# A minibinder on the surface of a cupin barrel

The binder covers a stretch of β-strands and neighbouring loops on its target, the Cupin 2 conserved barrel domain-containing protein. This surface mixes positive and negative charges with histidines, prolines and a few hydrophobic side chains.

Target sequence: MKNYDLNEKIIFSDEKPIKRHFLNAKGFHAALICLKSGVEIPPHPEDYSVLLTVLEGKGIFTDINGEFTLTKNQSIYMKKDEIRGIKAMENLVVLGIQDRSKN

Starting binder, 92 residues: EILRLKDGDFEVIIIYPDGKIVILPATADSSKSSQKVTFNGKEYNGYFDRDSFWLVPYDAPDDTDDIINFEDAEIWIEEVDGKQRLIVITDN

The target's strand from I18 to A25 runs through the site, accompanied by H29 and by loops around K16 and from P42 to Y48. Every structure and binding outcome here comes from prediction, and nothing has been measured. Each variant carries mutations in the binder and is compared with the baseline, the best design so far.

## The periphery and the central strand

Q: Binder K32 sits in a loop and only grazes target N103. What does K32I do?

A: The prediction is essentially unchanged, and the baseline keeps K32. The isoleucine finds no lasting partner, which suggests that this position lies outside the working interface.

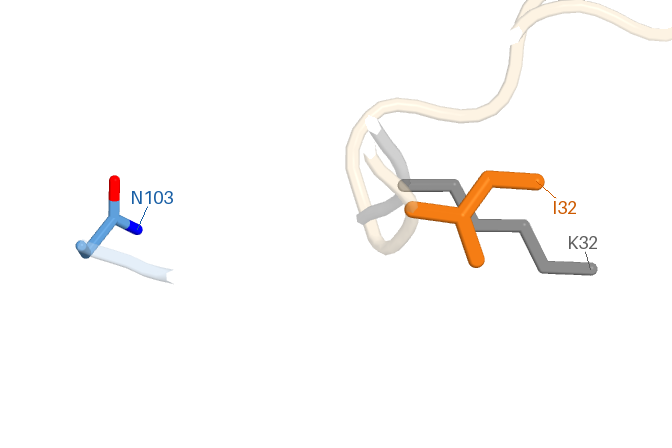
K32I near target N103, with the old side chain in gray, the new one in orange and the target's residues in blue. Here and below, any dashes link polar atoms that lie close in one sampled model; the description keeps to bonds found in a majority of the models.

Q: Binder A73, on strand 7, has no consistent contact with the target. How does A73I fare?

A: It is a far better predicted binder and becomes the baseline. I73 itself only brushes target K16, but binder D72 gains a salt bridge and a backbone hydrogen bond to that lysine, and binder R50 now meets target P42. The benefit may be indirect, with the larger side chain settling the neighbouring loop against the target.

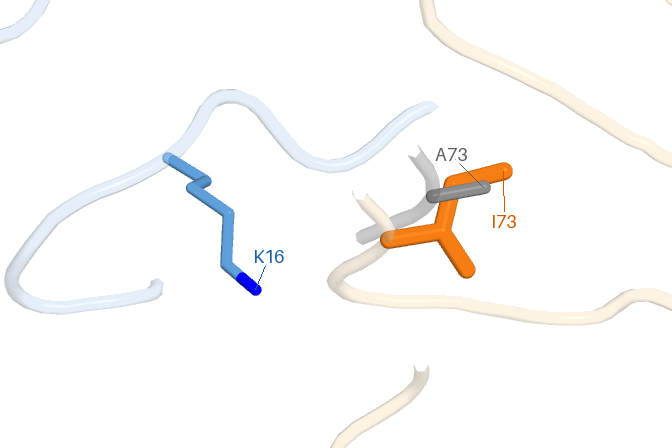
A73I beside target K16.

Q: The binder's loop residue I67 lies against target H21, F22 and L23, while its I73 skims target K16. What happens with I67V+I73V?

A: The variant comes out far behind in the prediction, so both isoleucines stay. V67 makes only glancing contact with target H21 and N24, V73 still skims K16, and binder D72 loses its bonds to that lysine. Valine is one carbon smaller and may fill these spaces too loosely, though the two mutations cannot be judged separately.

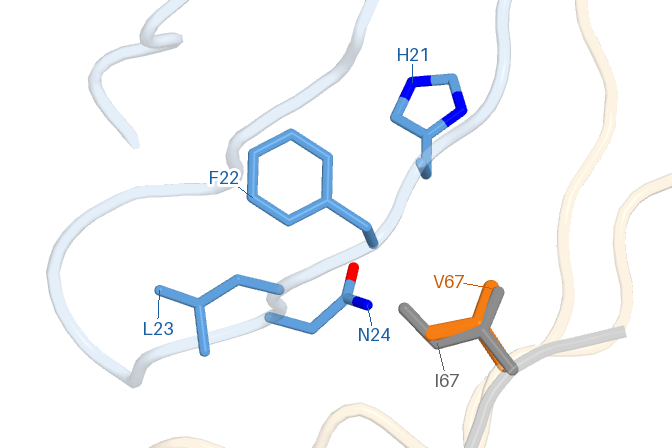
I67V with target H21, F22, L23 and N24.

## The flanking loops and the histidines

Q: Binder D62, in a loop, makes light contact with target N24, A25 and K26. Does D62E change anything?

A: It ranks about level with the baseline and is not kept. The longer acid rests against target K26, but this contact at the rim appears to add little.

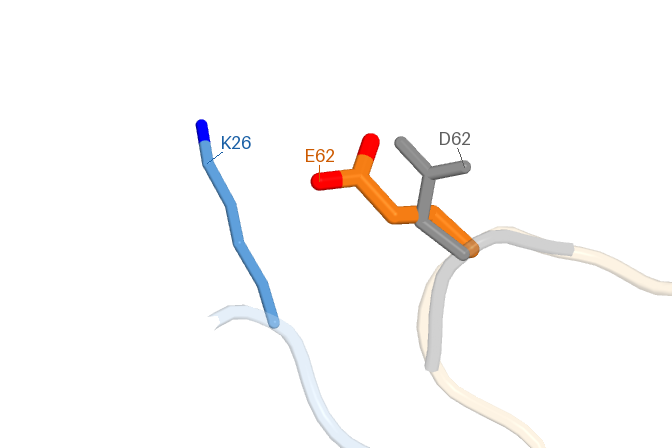
D62E beside target K26.

Q: The binder's loop residue R50 lies on target P42 and H44 and makes a backbone hydrogen bond to target E46. What is the effect of R50P?

A: It is expected to hurt greatly, and R50 stays. The binder can no longer be placed on the target with confidence, so there are no new contacts to read. Proline removes the long side chain, lacks a backbone NH and restricts the loop's shape, any of which could be responsible.

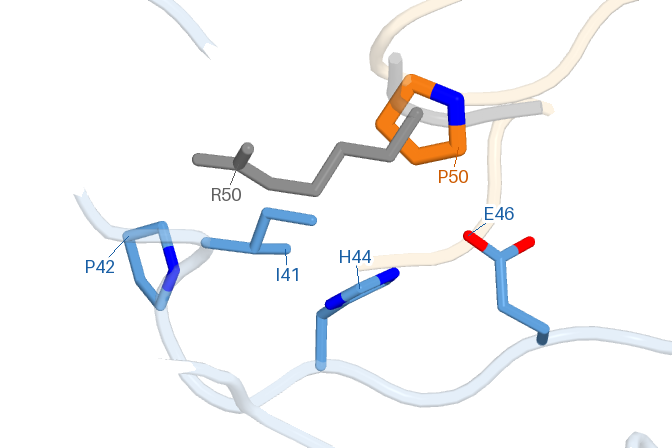
R50P with target I41, P42, H44 and E46.

Q: On strand 5, binder W54 presses against target H21 and hydrogen-bonds to target N24. How does W54N compare?

A: It is a far poorer predicted binder and is dropped. Asparagine keeps both contacts, yet binder T64 loses its backbone bond to target N24, and binder D65 loses contacts with target K2 and Y4. A large ring here may help hold the adjoining loop in position.

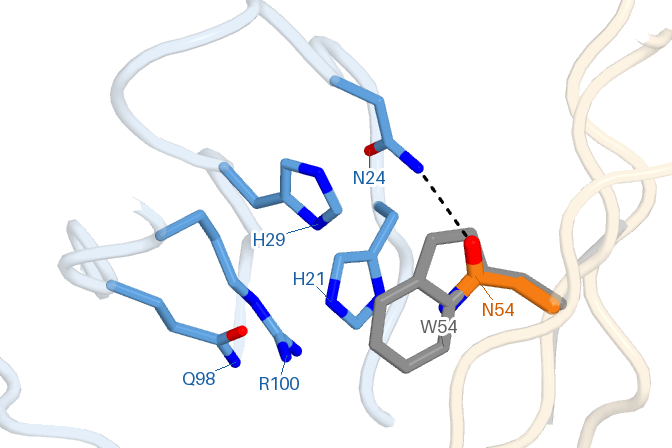
W54N among target H21, N24, H29, Q98 and R100.

Q: Binder D62 still sits loosely by target N24, A25 and K26. What if D62L replaces the acid with a hydrophobic side chain?

A: The prediction hardly moves, and D62 remains. Leucine leans on target K26 much as glutamate does, so charge seems to matter little at this position.

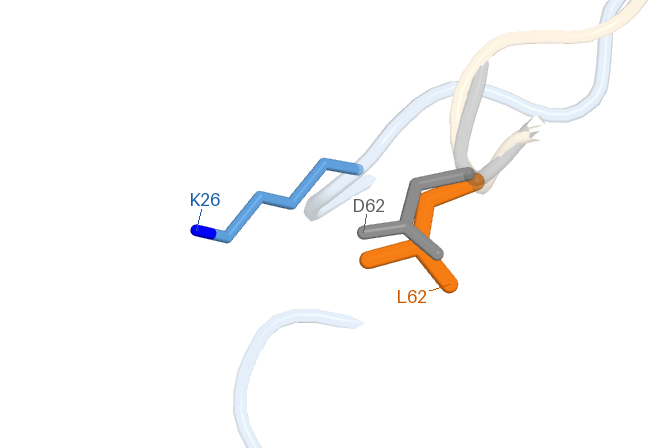
D62L beside target K26.

Q: Binder Y47, on strand 4, rests against target H29. What does Y47L do?

A: It underperforms in silico, and the baseline keeps its tyrosine. Leucine only just reaches target N24 and H29. A branched aliphatic group probably suits this polar spot less well than a flat ring with a polar edge.

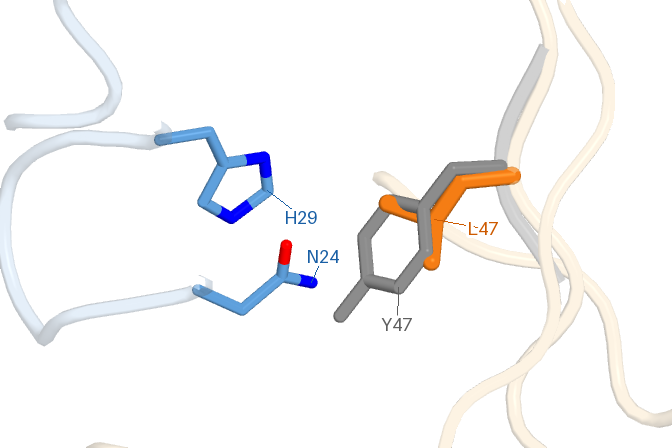
Y47L with target N24 and H29.

Q: The binder's loop residue D51 touches target P17, K19 and I41 and forms a salt bridge with that lysine. How does D51Y fare?

A: It comes out ahead in the prediction and is carried forward. Tyrosine gives up the salt bridge but keeps those neighbours and adds target H44. Binder W54 also gains contact with target H29 and R100, while binder R50 leaves target P42. The ring's broader coverage of this partly hydrophobic patch likely outweighs the lost charge pair.

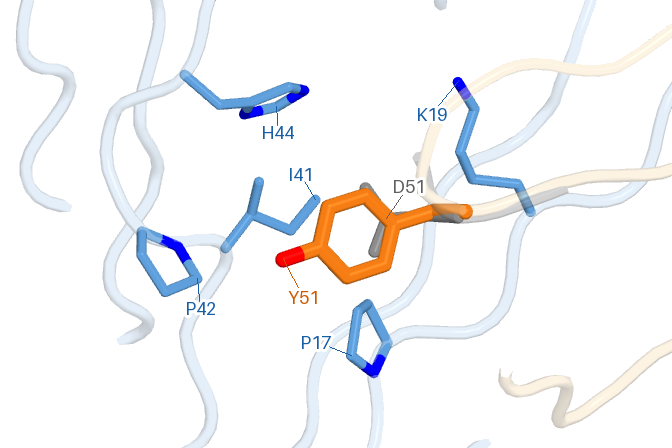
D51Y among target P17, K19, I41, P42 and H44.

## Polar contacts along and beside the central strand

Q: In the binder's loops, T64 pairs backbone to backbone with target N24, and D72 bonds to target S13 and K16 while touching I18. What follows from T64S+D72N?

A: The pair is expected to hurt and is set aside. S64 has no stable contact, and N72 lies against target K16 and I18 without the former hydrogen bonds or salt bridge. Binder D65 also lets go of target Y4. Either loop could account for the decline.

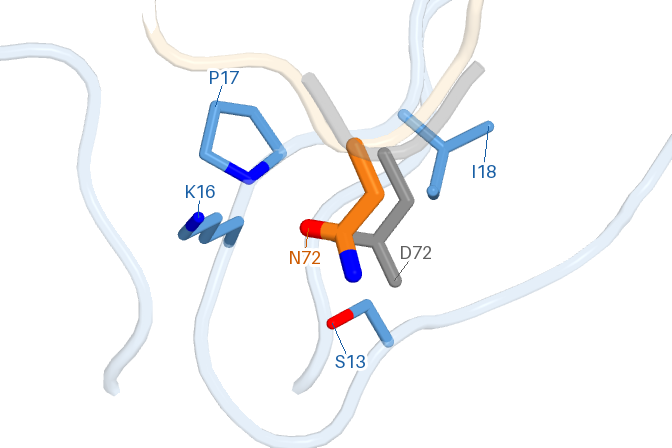
D72N with target S13, K16, P17 and I18.

Q: Binder N69, on strand 6, sits against target R20 and hydrogen-bonds to the backbone of target H21. What about N69L?

A: It underperforms by a wide margin in silico, so N69 stays. Leucine only grazes those residues, and binder T64 and D65 lose their hydrogen bonds to target N24 and Y4. An exposed strand backbone needs a polar partner, and leucine's inability to supply one is the likely cause.

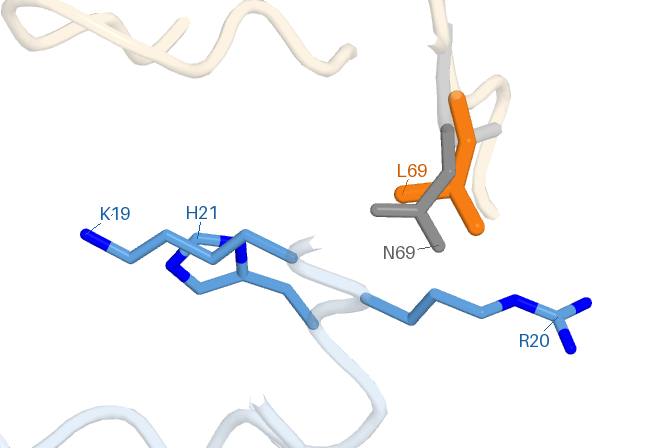
N69L with target K19, R20 and H21.

Q: The binder's loop residue S31 brushes target K102 and N103, and its Y47 leans on target H29. How does S31E+Y47H compare?

A: It roughly ties with the baseline, and neither mutation is kept. E31 has no regular partner, while H47 hydrogen-bonds to target N24. Histidine may be an adequate polar ring in place of tyrosine, although opposing effects of the two mutations cannot be excluded.

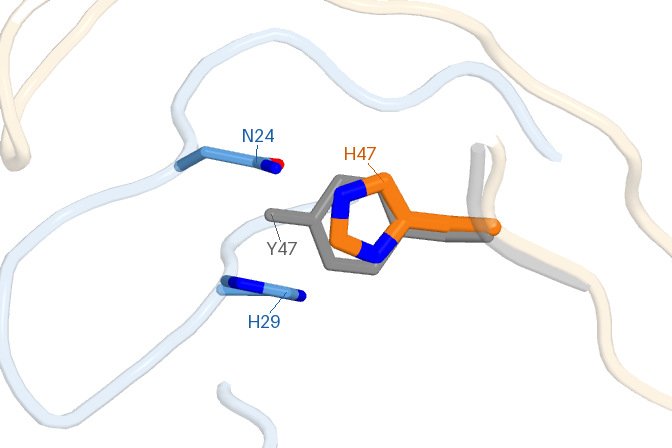
Y47H with target N24 and H29.

Q: Binder D49, on strand 4, forms salt bridges with target K19 and R100, hydrogen-bonds to target Y48 and lies near the like charge of target E46. The binder's loop residue D63 bonds to the backbone of target K26. What does D49N+D63I do?

A: The result is a poorer predicted binder, so both aspartates stay. N49 keeps its bond to Y48 and avoids the repulsion from E46, but forfeits the salt bridges. I63 rests on target A25 without the bond to K26. Losing either set of polar contacts could explain the outcome.

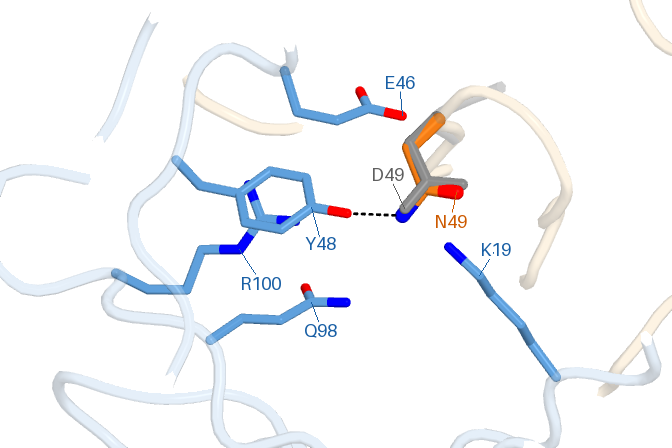
D49N among target K19, E46, Y48, Q98 and R100.

Q: With binder D63 hydrogen-bonded to the backbone of target K26, what does D63N do alone?

A: It comes out behind in the prediction and is dropped. N63 contacts target K2 instead, binder T64 loses its backbone pairing with target N24, and binder W54 parts from target H29 and R100. Aspartate, a stronger hydrogen-bond acceptor than asparagine, may keep this loop in register. The previous result therefore cannot be pinned on D49N.

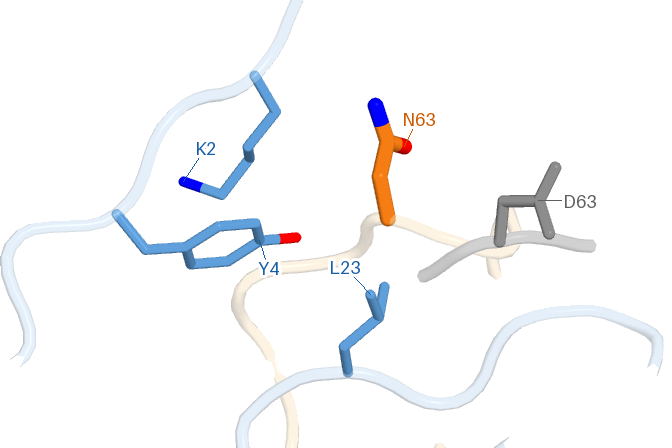
D63N with target K2, Y4 and L23, shown with the old binder laid onto the new pose.

Q: Binder E71 forms a salt bridge with target R20, and its loop neighbour D72 bonds to target S13 and K16. What is the effect of E71D+D72P?

A: The variant outperforms the baseline in silico and replaces it. D71 keeps the salt bridge to R20 and takes over the backbone hydrogen bond to K16, which P72 only skims. Proline may stiffen the loop in a shape that suits the shorter acid, but neither mutation is tested alone.

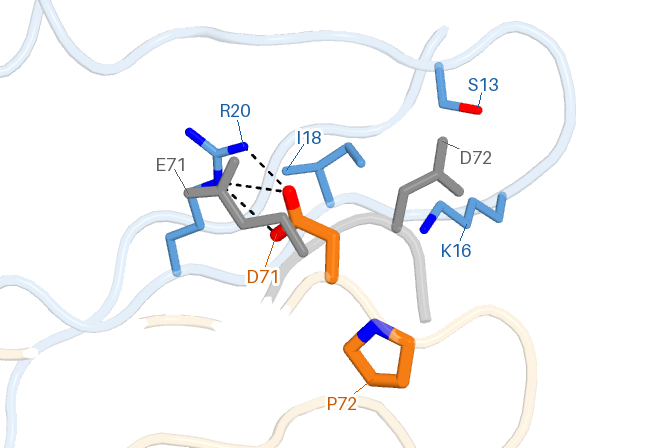
E71D+D72P with target S13, K16, I18 and R20.

Q: In this baseline, binder D62 again lies lightly against target N24, A25 and K26. How does D62E fare here?

A: The predicted standing is about the same, and D62 is retained. Glutamate now forms a salt bridge with K26. Such a pair at the rim probably competes with water and yields little net gain.

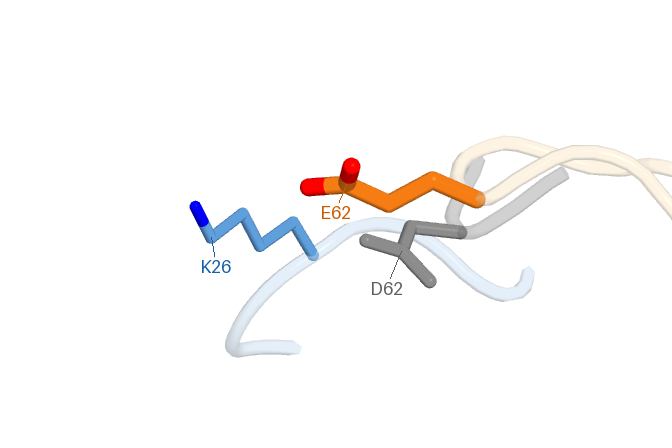
D62E next to target K26.

Q: Binder W54 now lies against target H21 and H29 and hydrogen-bonds to target N24. What happens with W54Y?

A: The prediction is close to even, and tryptophan stays. Tyrosine still rests on H21 and makes hydrogen bonds to target H21, H29 and R100. Taken with W54N, this suggests that the position needs aromatic bulk more than any particular hydrogen bond.

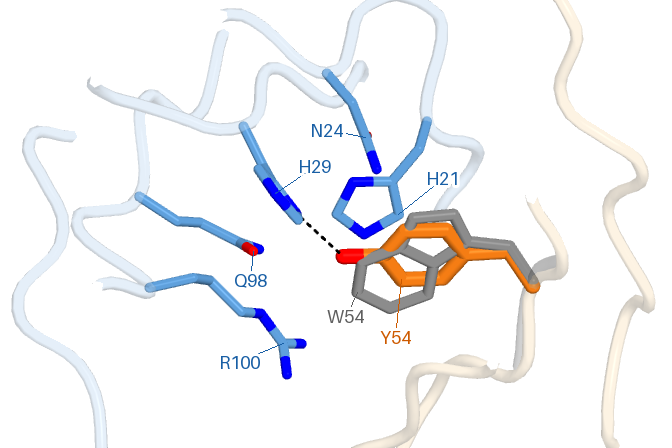
W54Y among target H21, N24, H29, Q98 and R100.

Q: Binder F39, on strand 3, has no sustained target contact, whereas binder N69 meets target R20 and the backbone of target H21. What does F39I+N69D do?

A: It is a far poorer predicted binder and is not adopted. No reliable placement on the target emerges, so contacts cannot explain the result. Aspartate lacks asparagine's hydrogen-bond donor, a plausible cause given N69L, but F39I could also disturb the binder's own fold.

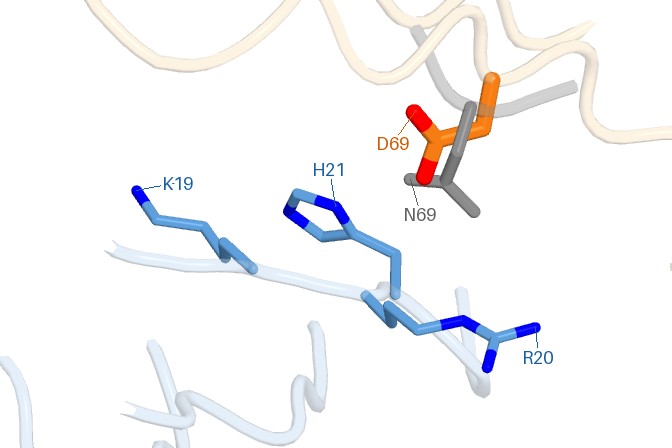
N69D with target K19, R20 and H21.

## The whole interface

The best design overall carries D51Y+E71D+D72P+A73I. It is a far better predicted binder than the start, and its interface is modelled with confidence.

Final sequence: EILRLKDGDFEVIIIYPDGKIVILPATADSSKSSQKVTFNGKEYNGYFDRYSFWLVPYDAPDDTDDIINFDPIEIWIEEVDGKQRLIVITDN

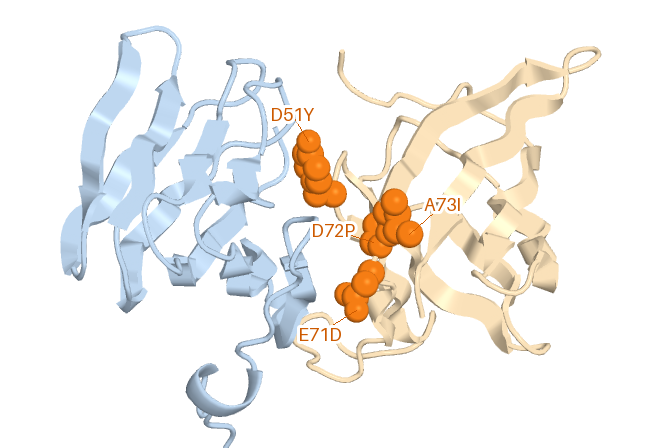
The final complex, with the target in pale blue, the binder in pale orange and the side chains that differ from the start as orange spheres.

Along the target's central strand, the predictions favor asparagine at binder position 69, bonding to the backbone of target H21, and a large aromatic residue, tryptophan or tyrosine, at position 54. They favor tyrosine at binder position 51, over target P17, I41 and H44, with arginine retained at 50. Binder position 47 appears to suit a polar ring near target N24 and H29.

Near target K16 and R20, they favor isoleucine over alanine at binder position 73, together with the D71 and P72 pair. At the other end of the strand, aspartate is preferred at binder position 63. Binder D49, T64 and I67 also look worth keeping, although that evidence comes only from paired mutations.

The changes predicted to hurt on their own, and so best avoided in the binder, are proline at 50, the small polar asparagine at 54, leucine at 47 or 69, and asparagine at 63. Binder positions 32 and 62 tolerate the substitutions tried, but even an added salt bridge at 62 brings no clear predicted gain.